Engineer: Which surface does the nanobody cover on this DUF503 domain-containing protein from Aquificaceae?
Target: MVVGVLMVELFMPENSSLKEKRYYMRSIKDRLRNQFNVSVAEIDHQDKWQRSSIAVVCAGSEYSYVQETLGKVRNFLDRNFPELIMSFKDKYLTPDM
Starting nanobody: QVQLVESGGGLAKPGGSLRLSCVATGTLSNVLAMGWYRQAPGKDRELVAEIFSGGKIIYADSVKGRFTISRDDAKNAVYLQMSDLKSEDTAVYYCNIVDFRVDSLSISRYNYWGQGTRVTVSS

Here is the predicted structure of the unmutated complex.
Amino acid sequence: MVVGVLMVELFMPENSSLKEKRYYMRSIKDRLRNQFNVSVAEIDHQDKWQRSSIAVVCAGSEYSYVQETLGKVRNFLDRNFPELIMSFKDKYLTPDM
Amino acid sequence: QVQLVESGGGLAKPGGSLRLSCVATGTLSNVLAMGWYRQAPGKDRELVAEIFSGGKIIYADSVKGRFTISRDDAKNAVYLQMSDLKSEDTAVYYCNIVDFRVDSLSISRYNYWGQGTRVTVSS
């Protein structure tokens, strides 16, 4: 079993209310969950309101499947939310292996 | 037990330059972002500059063209070259590093802050 984690860093632009942040984050999370076989968790930046992080997690039997799925997530985010996305960082785990 | 050690603050004249340095002690795993914030007396802490692991950089409008952020991944260090300093740049400058770790039981994001280094711009 392989578990992949894609950490996504976001920065909210100058149109910068907490209401707008909540809207964008909900839209991103819902679309990811609807289109990909992934779990999504938001990580709050309590002391930096314009910053958000999300963790996108994919589990599968094969490394290639997990890597391909997270690659598709990355491409989707770059295409649909390019102004919000600051960086991606991934890591893969092989539990009990 | 990551600690950020800032240096390079001090007194400058208008139009002068300073270079801030911040070096992390301890172990970082997957650095997502490094940056500088500042807080003037009676004001909220504000972003000055941030560099993300992918190379994207954000500057506050008030410092664009005057300040340059850079990083040295081998040293876990972030720098702020400040040029054309103005009295409005007087503040305590704080280093910030965001690190992400994955272990068998958790995904953890760590948000580290330095203690601050004072920059004073006056004639």
């Amino acid at each position: 079993m392989v578990v992949g984690v894609l950490m996504v860093e976001l920065f909210m632009p100058e149109n910068s209310s907490l209401k707008e942040k909540r809207y964008y984050m909900r839209s991103i999370k819902d679309r990811l969950r609807n289109q990909f076989n992934v779990s999504v968790a938001e990580i709050d930046h309590q002391d930096k309101w314009q910053r958000s992080s999300i963790a996108v997690v994919c589990a599968g039997s094969e490394y290639s499947y997990v890597q391909e799925t997270l690659g598709k997530v990355r491409n989707f985010l770059d295409r649909n939310f390019p102004e919000l996305i600051m960086s991606f960082k991934d890591k893969y785990l092989t539990p009990d292996m | 037990q990551v600690q950020l050690v800032e240096s390079g603050g001090g007194l400058a004249k208008p139009g002068g330059s300073l270079r801030l340095s911040c070096v992390a002690t301890g172990t970082l795993s997957n650095v997502l972002a490094m940056g500088w914030y500042r807080q003037a007396p009676g004001k909220d802490r504000e972003l000055v500059a941030e560099i993300f692991s992918g190379g994207k950089i954000i500057y506050a409008d008030s410092v664009k063209g005057r300040f340059t952020i850079s990083r040295d991944d081998a040293k876990n260090a972030v720098y702020l070259q400040m040029s054309d300093l103005k009295s409005e740049d007087t503040a305590v400058y704080y280093c910030n590093i965001v690190d992400f770790r994955v272990d068998s039981l958790s995904i953890s994001r760590y948000n580290y802050w330095g203690q601050g280094t004072r920059v004073t711009v006056s004639s």

Analyst: Mostly a face of strands, where the target's Met7, Phe11 and Met86 lie among the charged Glu9, Arg51 and Lys89, with Lys48 on a loop. Numbering is sequential along each chain, without an antibody scheme. All structures and binding effects here are computed and would need experimental confirmation.

Engineer: Does p.Leu32Lys + p.Ile58Trp enhance binding?

Analyst: No, predicted binding falls sharply, with no reliable pose. In CDR1, Leu32 rests on target Met7, Glu9 and Lys89; in CDR2, Ile58 meets target Phe11 and Met86. Lysine might repel Lys89, or tryptophan might not fit. The starting design remains the current lead.

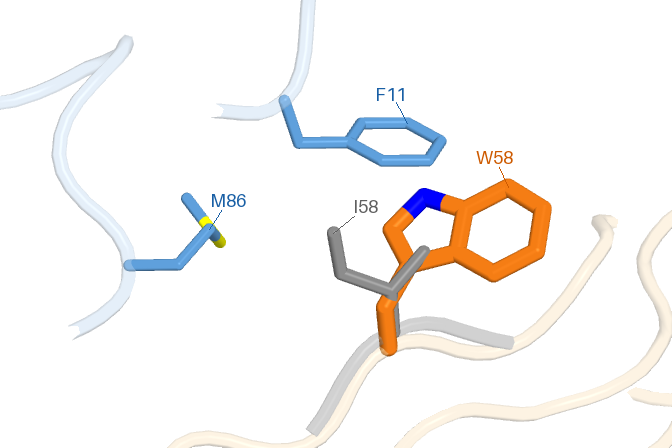
p.Ile58Trp, overlaid on the earlier pose near target Phe11 and Met86, with the old side chain gray, the new orange and target residues blue. Here and below, any dashes link polar atoms that lie close in one sampled model; a bond that most other predictions lack is treated as absent in the text.

Engineer: Does p.Leu32Ile + p.Ser104Arg weaken binding?

Analyst: Yes, in the prediction, and the pose is uncertain. Isoleucine branches closer to the backbone, possibly disturbing leucine's packing. CDR3's Ser104 has no stable target contact to lose, but arginine could still be responsible.

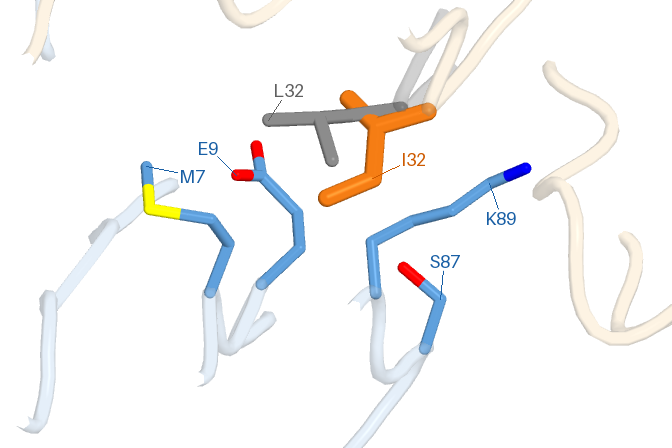
p.Leu32Ile near target Met7, Glu9 and Lys89.

Engineer: Is p.Glu50Asp + p.Ile107Tyr likely to gain or lose affinity?

Analyst: It is predicted to lose a great deal, without a dependable pose. CDR2's Glu50 forms a salt bridge with target Arg51, which shorter aspartate may not reach. Tyrosine may also crowd target Val5, where CDR3's Ile107 sits.

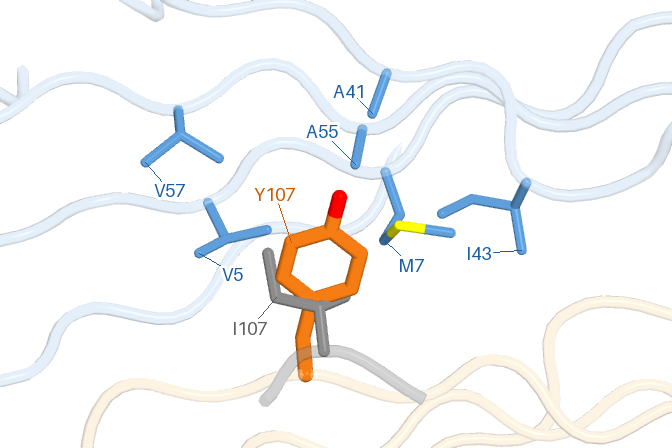
p.Ile107Tyr near target Val5, Met7 and Ala55.

Engineer: Would p.Ser53Asp loosen the nanobody's grip?

Analyst: No, its modelled grip tightens, making this the current lead. CDR2's Ser53 only grazes target Ser87, Phe88 and Lys89, whereas aspartate forms a salt bridge with Lys89. That charge pairing probably helps, though contacts also shift elsewhere, including a new hydrogen bond from binder Asn30 to target Lys91.

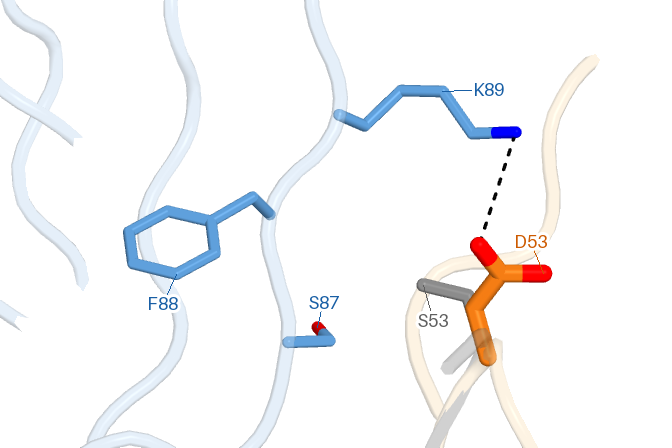
p.Ser53Asp beside target Ser87, Phe88 and Lys89.

Engineer: Does p.Ala33Lys + p.Phe52Leu reduce affinity?

Analyst: Yes, predicted affinity drops steeply, and no clear pose emerges. CDR2's Phe52 lies against target Glu9, Arg51 and Met86, which leucine may cover poorly. CDR1's Ala33 just brushes Arg51, so lysine could bring like charges together.

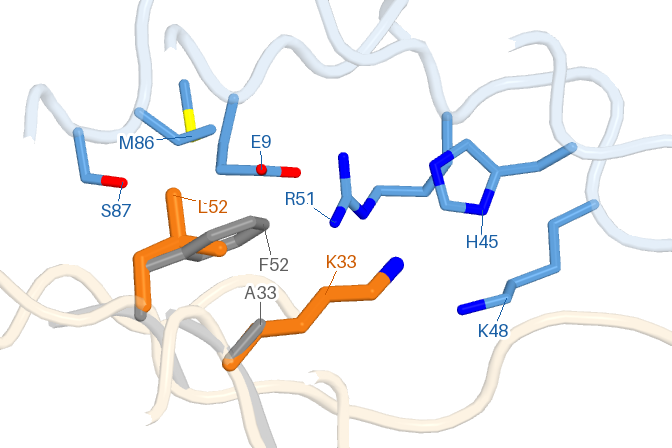
p.Ala33Lys + p.Phe52Leu overlaid on the earlier pose near target Glu9, Arg51 and Met86.

Engineer: Does p.Leu32Thr + p.Asn111Asp enhance binding?

Analyst: Yes, predicted binding improves, and this mutant becomes the current lead. Thr32 keeps leucine's packing against target Glu9 and Lys89 while adding a hydrogen bond to Glu9. In CDR3, Asp111 turns a glancing contact with target Lys48 into a salt bridge. Both suit their charged partners, so the credit cannot be divided.

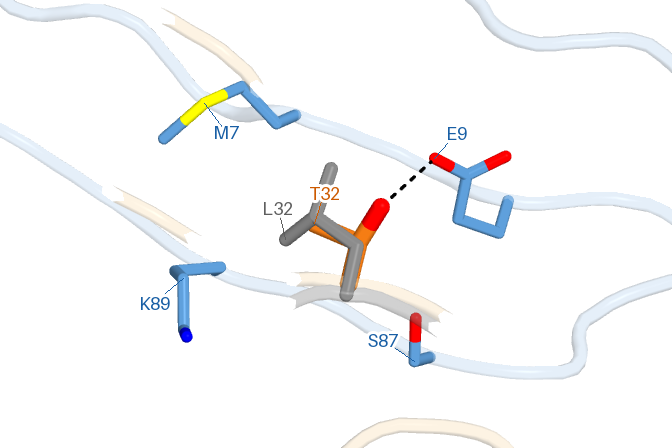
p.Leu32Thr near target Glu9 and Lys89.

Engineer: Does p.Ile58Tyr + p.Phe100Ser weaken binding?

Analyst: Yes, severely in the model, leaving the pose unresolved. CDR3's Phe100 covers target Met7, Ile43 and Ser53, and serine would probably leave a gap. Tyrosine might also fit poorly against target Phe11 and Met86.

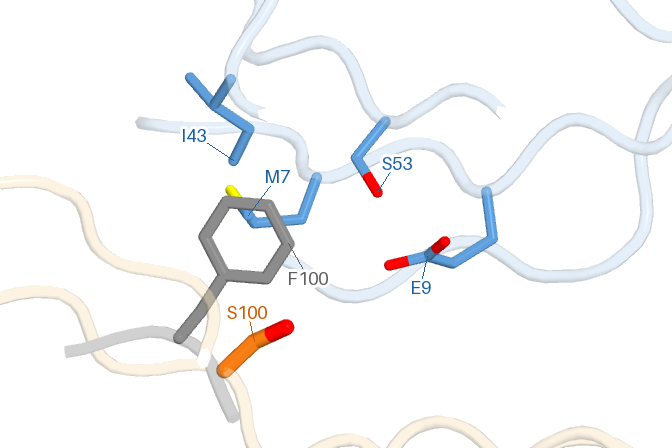
p.Phe100Ser near target Met7, Ile43 and Ser53.

Engineer: Should p.Phe52Tyr + p.Asp103Leu gain or lose affinity?

Analyst: A large loss is predicted. Tyr52 keeps target Glu9 and Met86 but trades Arg51 for Ser87, and binder Asn96 loses its hydrogen bond to target Lys48. In CDR3, Asp103 skims target Leu93, while leucine finds no lasting contact. The added hydroxyl may displace the ring, but these modest shifts hardly explain such a loss.

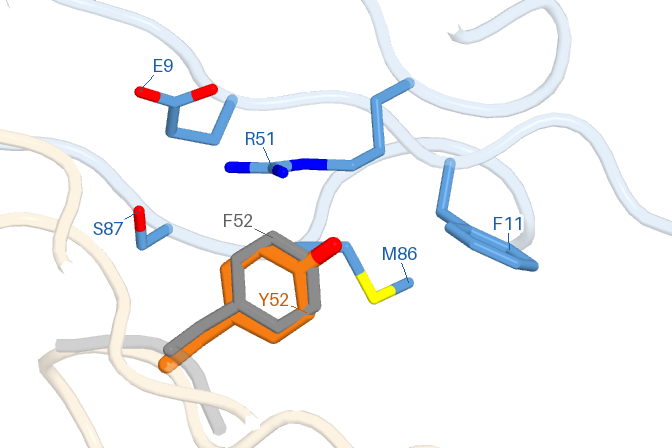
p.Phe52Tyr near target Glu9, Arg51, Met86 and Ser87.

Engineer: Would p.Asp53Glu + p.Phe100Leu loosen the grip?

Analyst: Yes, the computed grip loosens. Glu53 preserves the salt bridge to target Lys89. Leu100 keeps target Met7 and reaches Lys89, but gives up Ile43 and Ser53. Binder Thr32 also loses its hydrogen bond to target Glu9, suggesting that either edit could unsettle neighbouring contacts.

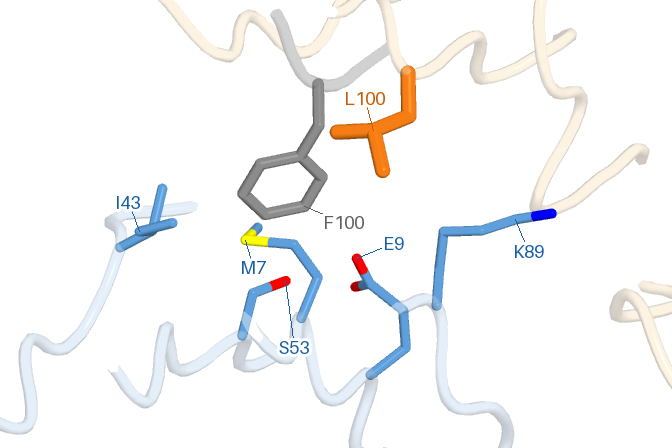
p.Phe100Leu near target Met7, Ile43, Ser53 and Lys89.

Engineer: Does p.Phe52Leu + p.Ile107Ser reduce affinity?

Analyst: Yes, predicted affinity falls heavily, with no trustworthy pose. Binder position 52 loses its ring, and serine replaces the isoleucine lying against target Val5 and Ala55. Both plausibly remove useful nonpolar packing.

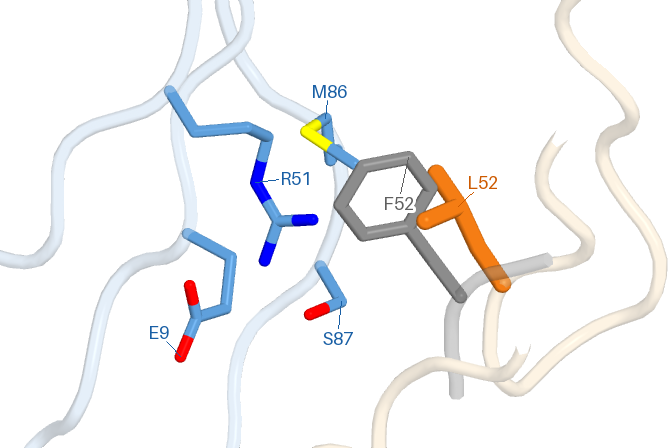
p.Phe52Leu near target Glu9, Arg51 and Met86.

Engineer: Does p.Thr32Leu + p.Phe52Pro enhance binding?

Analyst: No, modelled binding is far weaker and the pose is unclear. Restoring leucine removes the hydroxyl that bonds to target Glu9. The starting design accommodates that leucine, so proline is the likelier culprit, removing the ring and constraining CDR2's backbone.

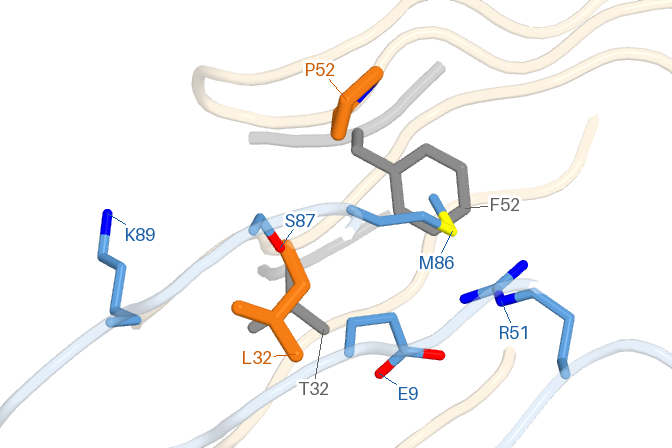
p.Thr32Leu + p.Phe52Pro near target Glu9, Arg51, Met86 and Lys89.

Engineer: Does p.Ala33Val weaken binding?

Analyst: Yes, it is predicted to. Valine adds packing against target Glu9, but binder Glu50 stops packing against target Arg51, and binder Val31 loses a backbone hydrogen bond to target Lys89. Even a little extra bulk seems to disturb the fit.

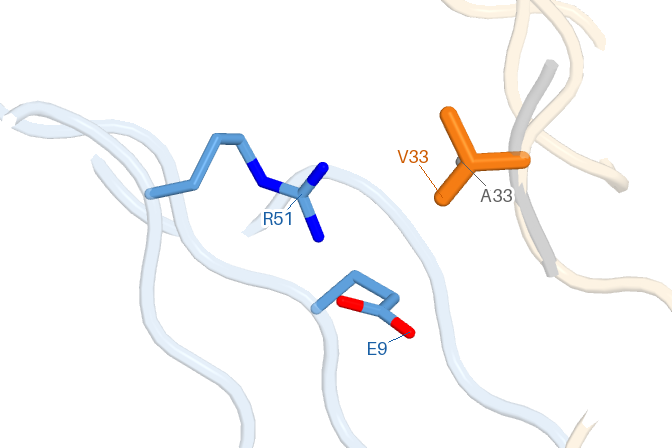
p.Ala33Val beside target Glu9 and Arg51.

Engineer: Is p.Thr32Tyr likely to gain or lose affinity?

Analyst: The model expects a major loss and offers no firm pose. Tyrosine also has a hydroxyl, but its ring is probably too large for threonine's place against target Glu9 and Lys89.

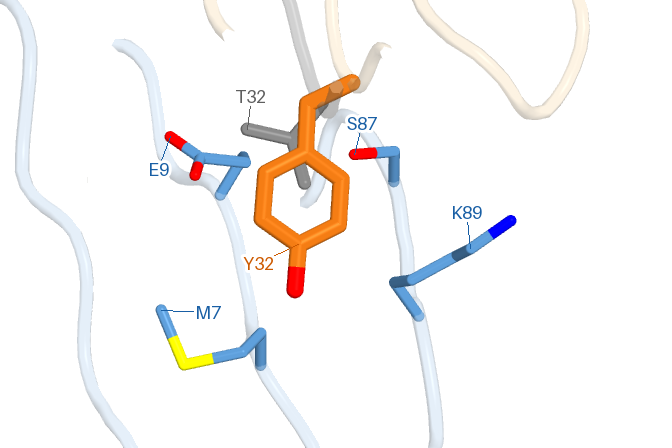
p.Thr32Tyr near target Met7, Glu9 and Lys89.

Engineer: Would p.Asn30Asp loosen the grip?

Analyst: No, the predicted grip is about the same, so the current lead stays. CDR1's Asn30 touches target Met7, whereas aspartate forms salt bridges with target Lys89 and Lys91. Losses may offset these, including the hydrogen bonds from binder Thr32 to target Glu9 and from binder Val31 to Lys89.

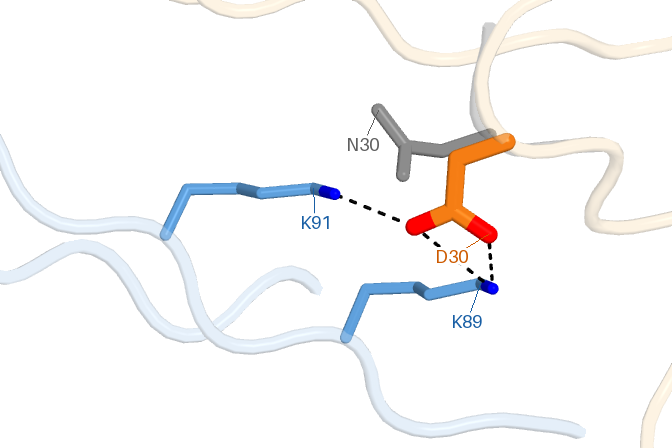
p.Asn30Asp near target Lys89 and Lys91, with the old binder overlaid on the new pose.

Engineer: Does p.Asn30Asp + p.Asp53Leu reduce affinity?

Analyst: No, predicted affinity rises, giving a new current lead. Asp30 again pairs with target Lys89 and Lys91, Leu53 replaces a salt bridge with packing against Lys89, and binder Thr32 keeps its bond to target Glu9. Since Asp30 alone changes little, leucine makes the difference in this setting. Perhaps, with Lys89's charge already paired, covering its hydrocarbon stem is worth more than another acid.

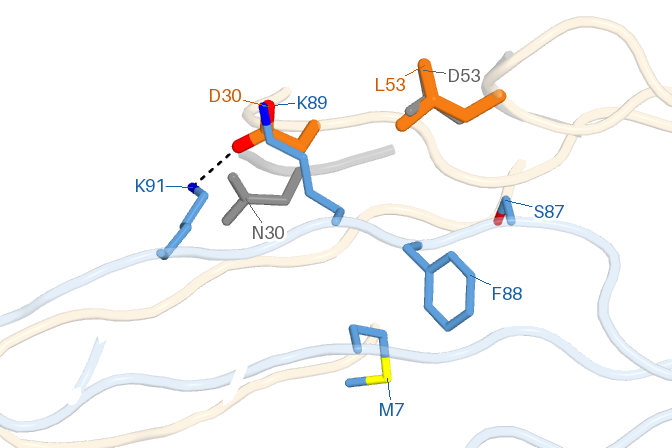
p.Asn30Asp + p.Asp53Leu near target Met7, Lys89 and Lys91.

Engineer: Does p.Phe100Arg enhance binding?

Analyst: No, computed binding drops drastically, without a convincing pose. Phe100 now contacts target Val5, Met7 and Lys89. Arginine would put a positive charge on a greasy patch beside a lysine, probably a poor match.

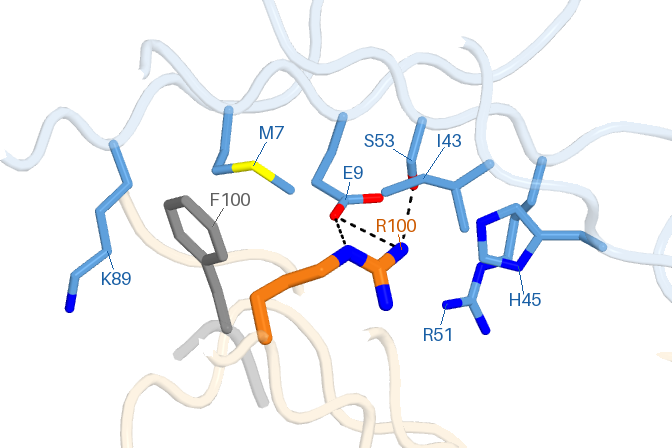
p.Phe100Arg near target Met7, Ile43 and Lys89.

Engineer: Does p.Asp30Glu + p.Phe52Val weaken binding?

Analyst: Yes, greatly in the prediction, and the pose is in doubt. Longer glutamate could misalign the salt bridges to target Lys89 and Lys91, while valine may be too small to span target Glu9, Arg51 and Met86.

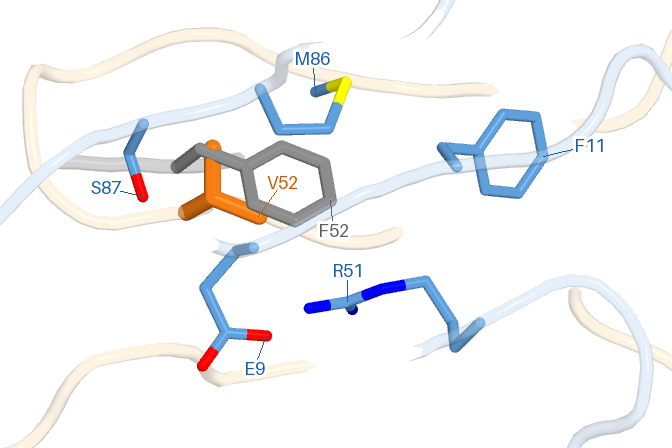
p.Phe52Val near target Glu9, Arg51 and Met86.

Engineer: Should p.Phe52Val alone gain or lose affinity?

Analyst: It is predicted to lose heavily, again with no settled pose. This edit is therefore enough by itself, supporting the inference that the broad, flat ring matters here.

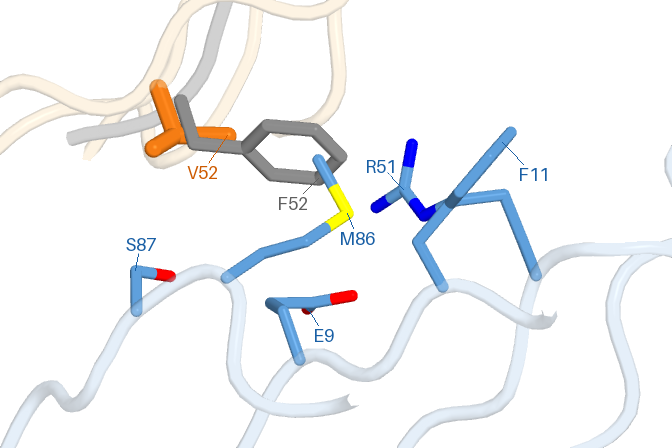
p.Phe52Val alone near target Glu9, Arg51 and Met86.

Engineer: Which design comes out best?

Analyst: The one carrying p.Asn30Asp + p.Leu32Thr + p.Ser53Leu + p.Asn111Asp. Its modelled interface is confident, and its predicted binding is far better than the starting design's.
Final nanobody: QVQLVESGGGLAKPGGSLRLSCVATGTLSDVTAMGWYRQAPGKDRELVAEIFLGGKIIYADSVKGRFTISRDDAKNAVYLQMSDLKSEDTAVYYCNIVDFRVDSLSISRYDYWGQGTRVTVSS

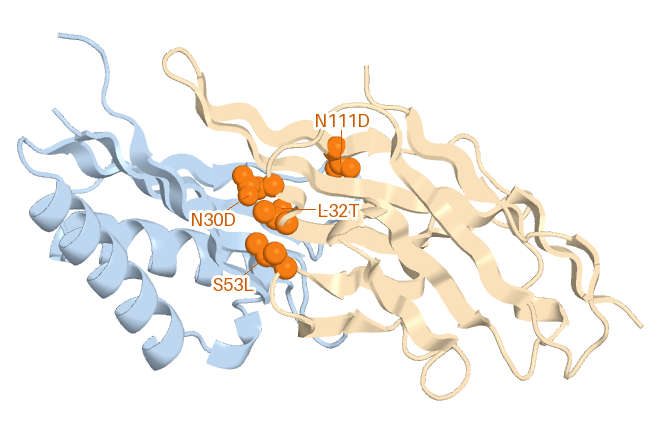
The final complex, with the target pale blue, the binder pale orange and side chains differing from the start as orange spheres.

Engineer: What does this target want from a binder?

Analyst: The predictions favor close nonpolar packing with well-placed acids around it. They favor phenylalanine at binder position 52, against target Glu9, Arg51 and Met86, and at 100, against target Val5, Met7 and Lys89. Small residues suit the binder's 32 and 33, with threonine bonding to target Glu9 and alanine leaving room.

Target Lys89 and Lys91 suit binder Asp30 when Leu53 accompanies it. Binder Asp111 pairs with target Lys48, though its benefit is never separated from Thr32's. Binder Glu50, Ile58 and Ile107 look worth keeping, on the weaker evidence of paired edits.

The predictions argue against shrinking either phenylalanine, putting arginine at 100, or adding bulk at 32 or 33. They also caution against judging an edit by its new salt bridges without checking what its neighbours lose.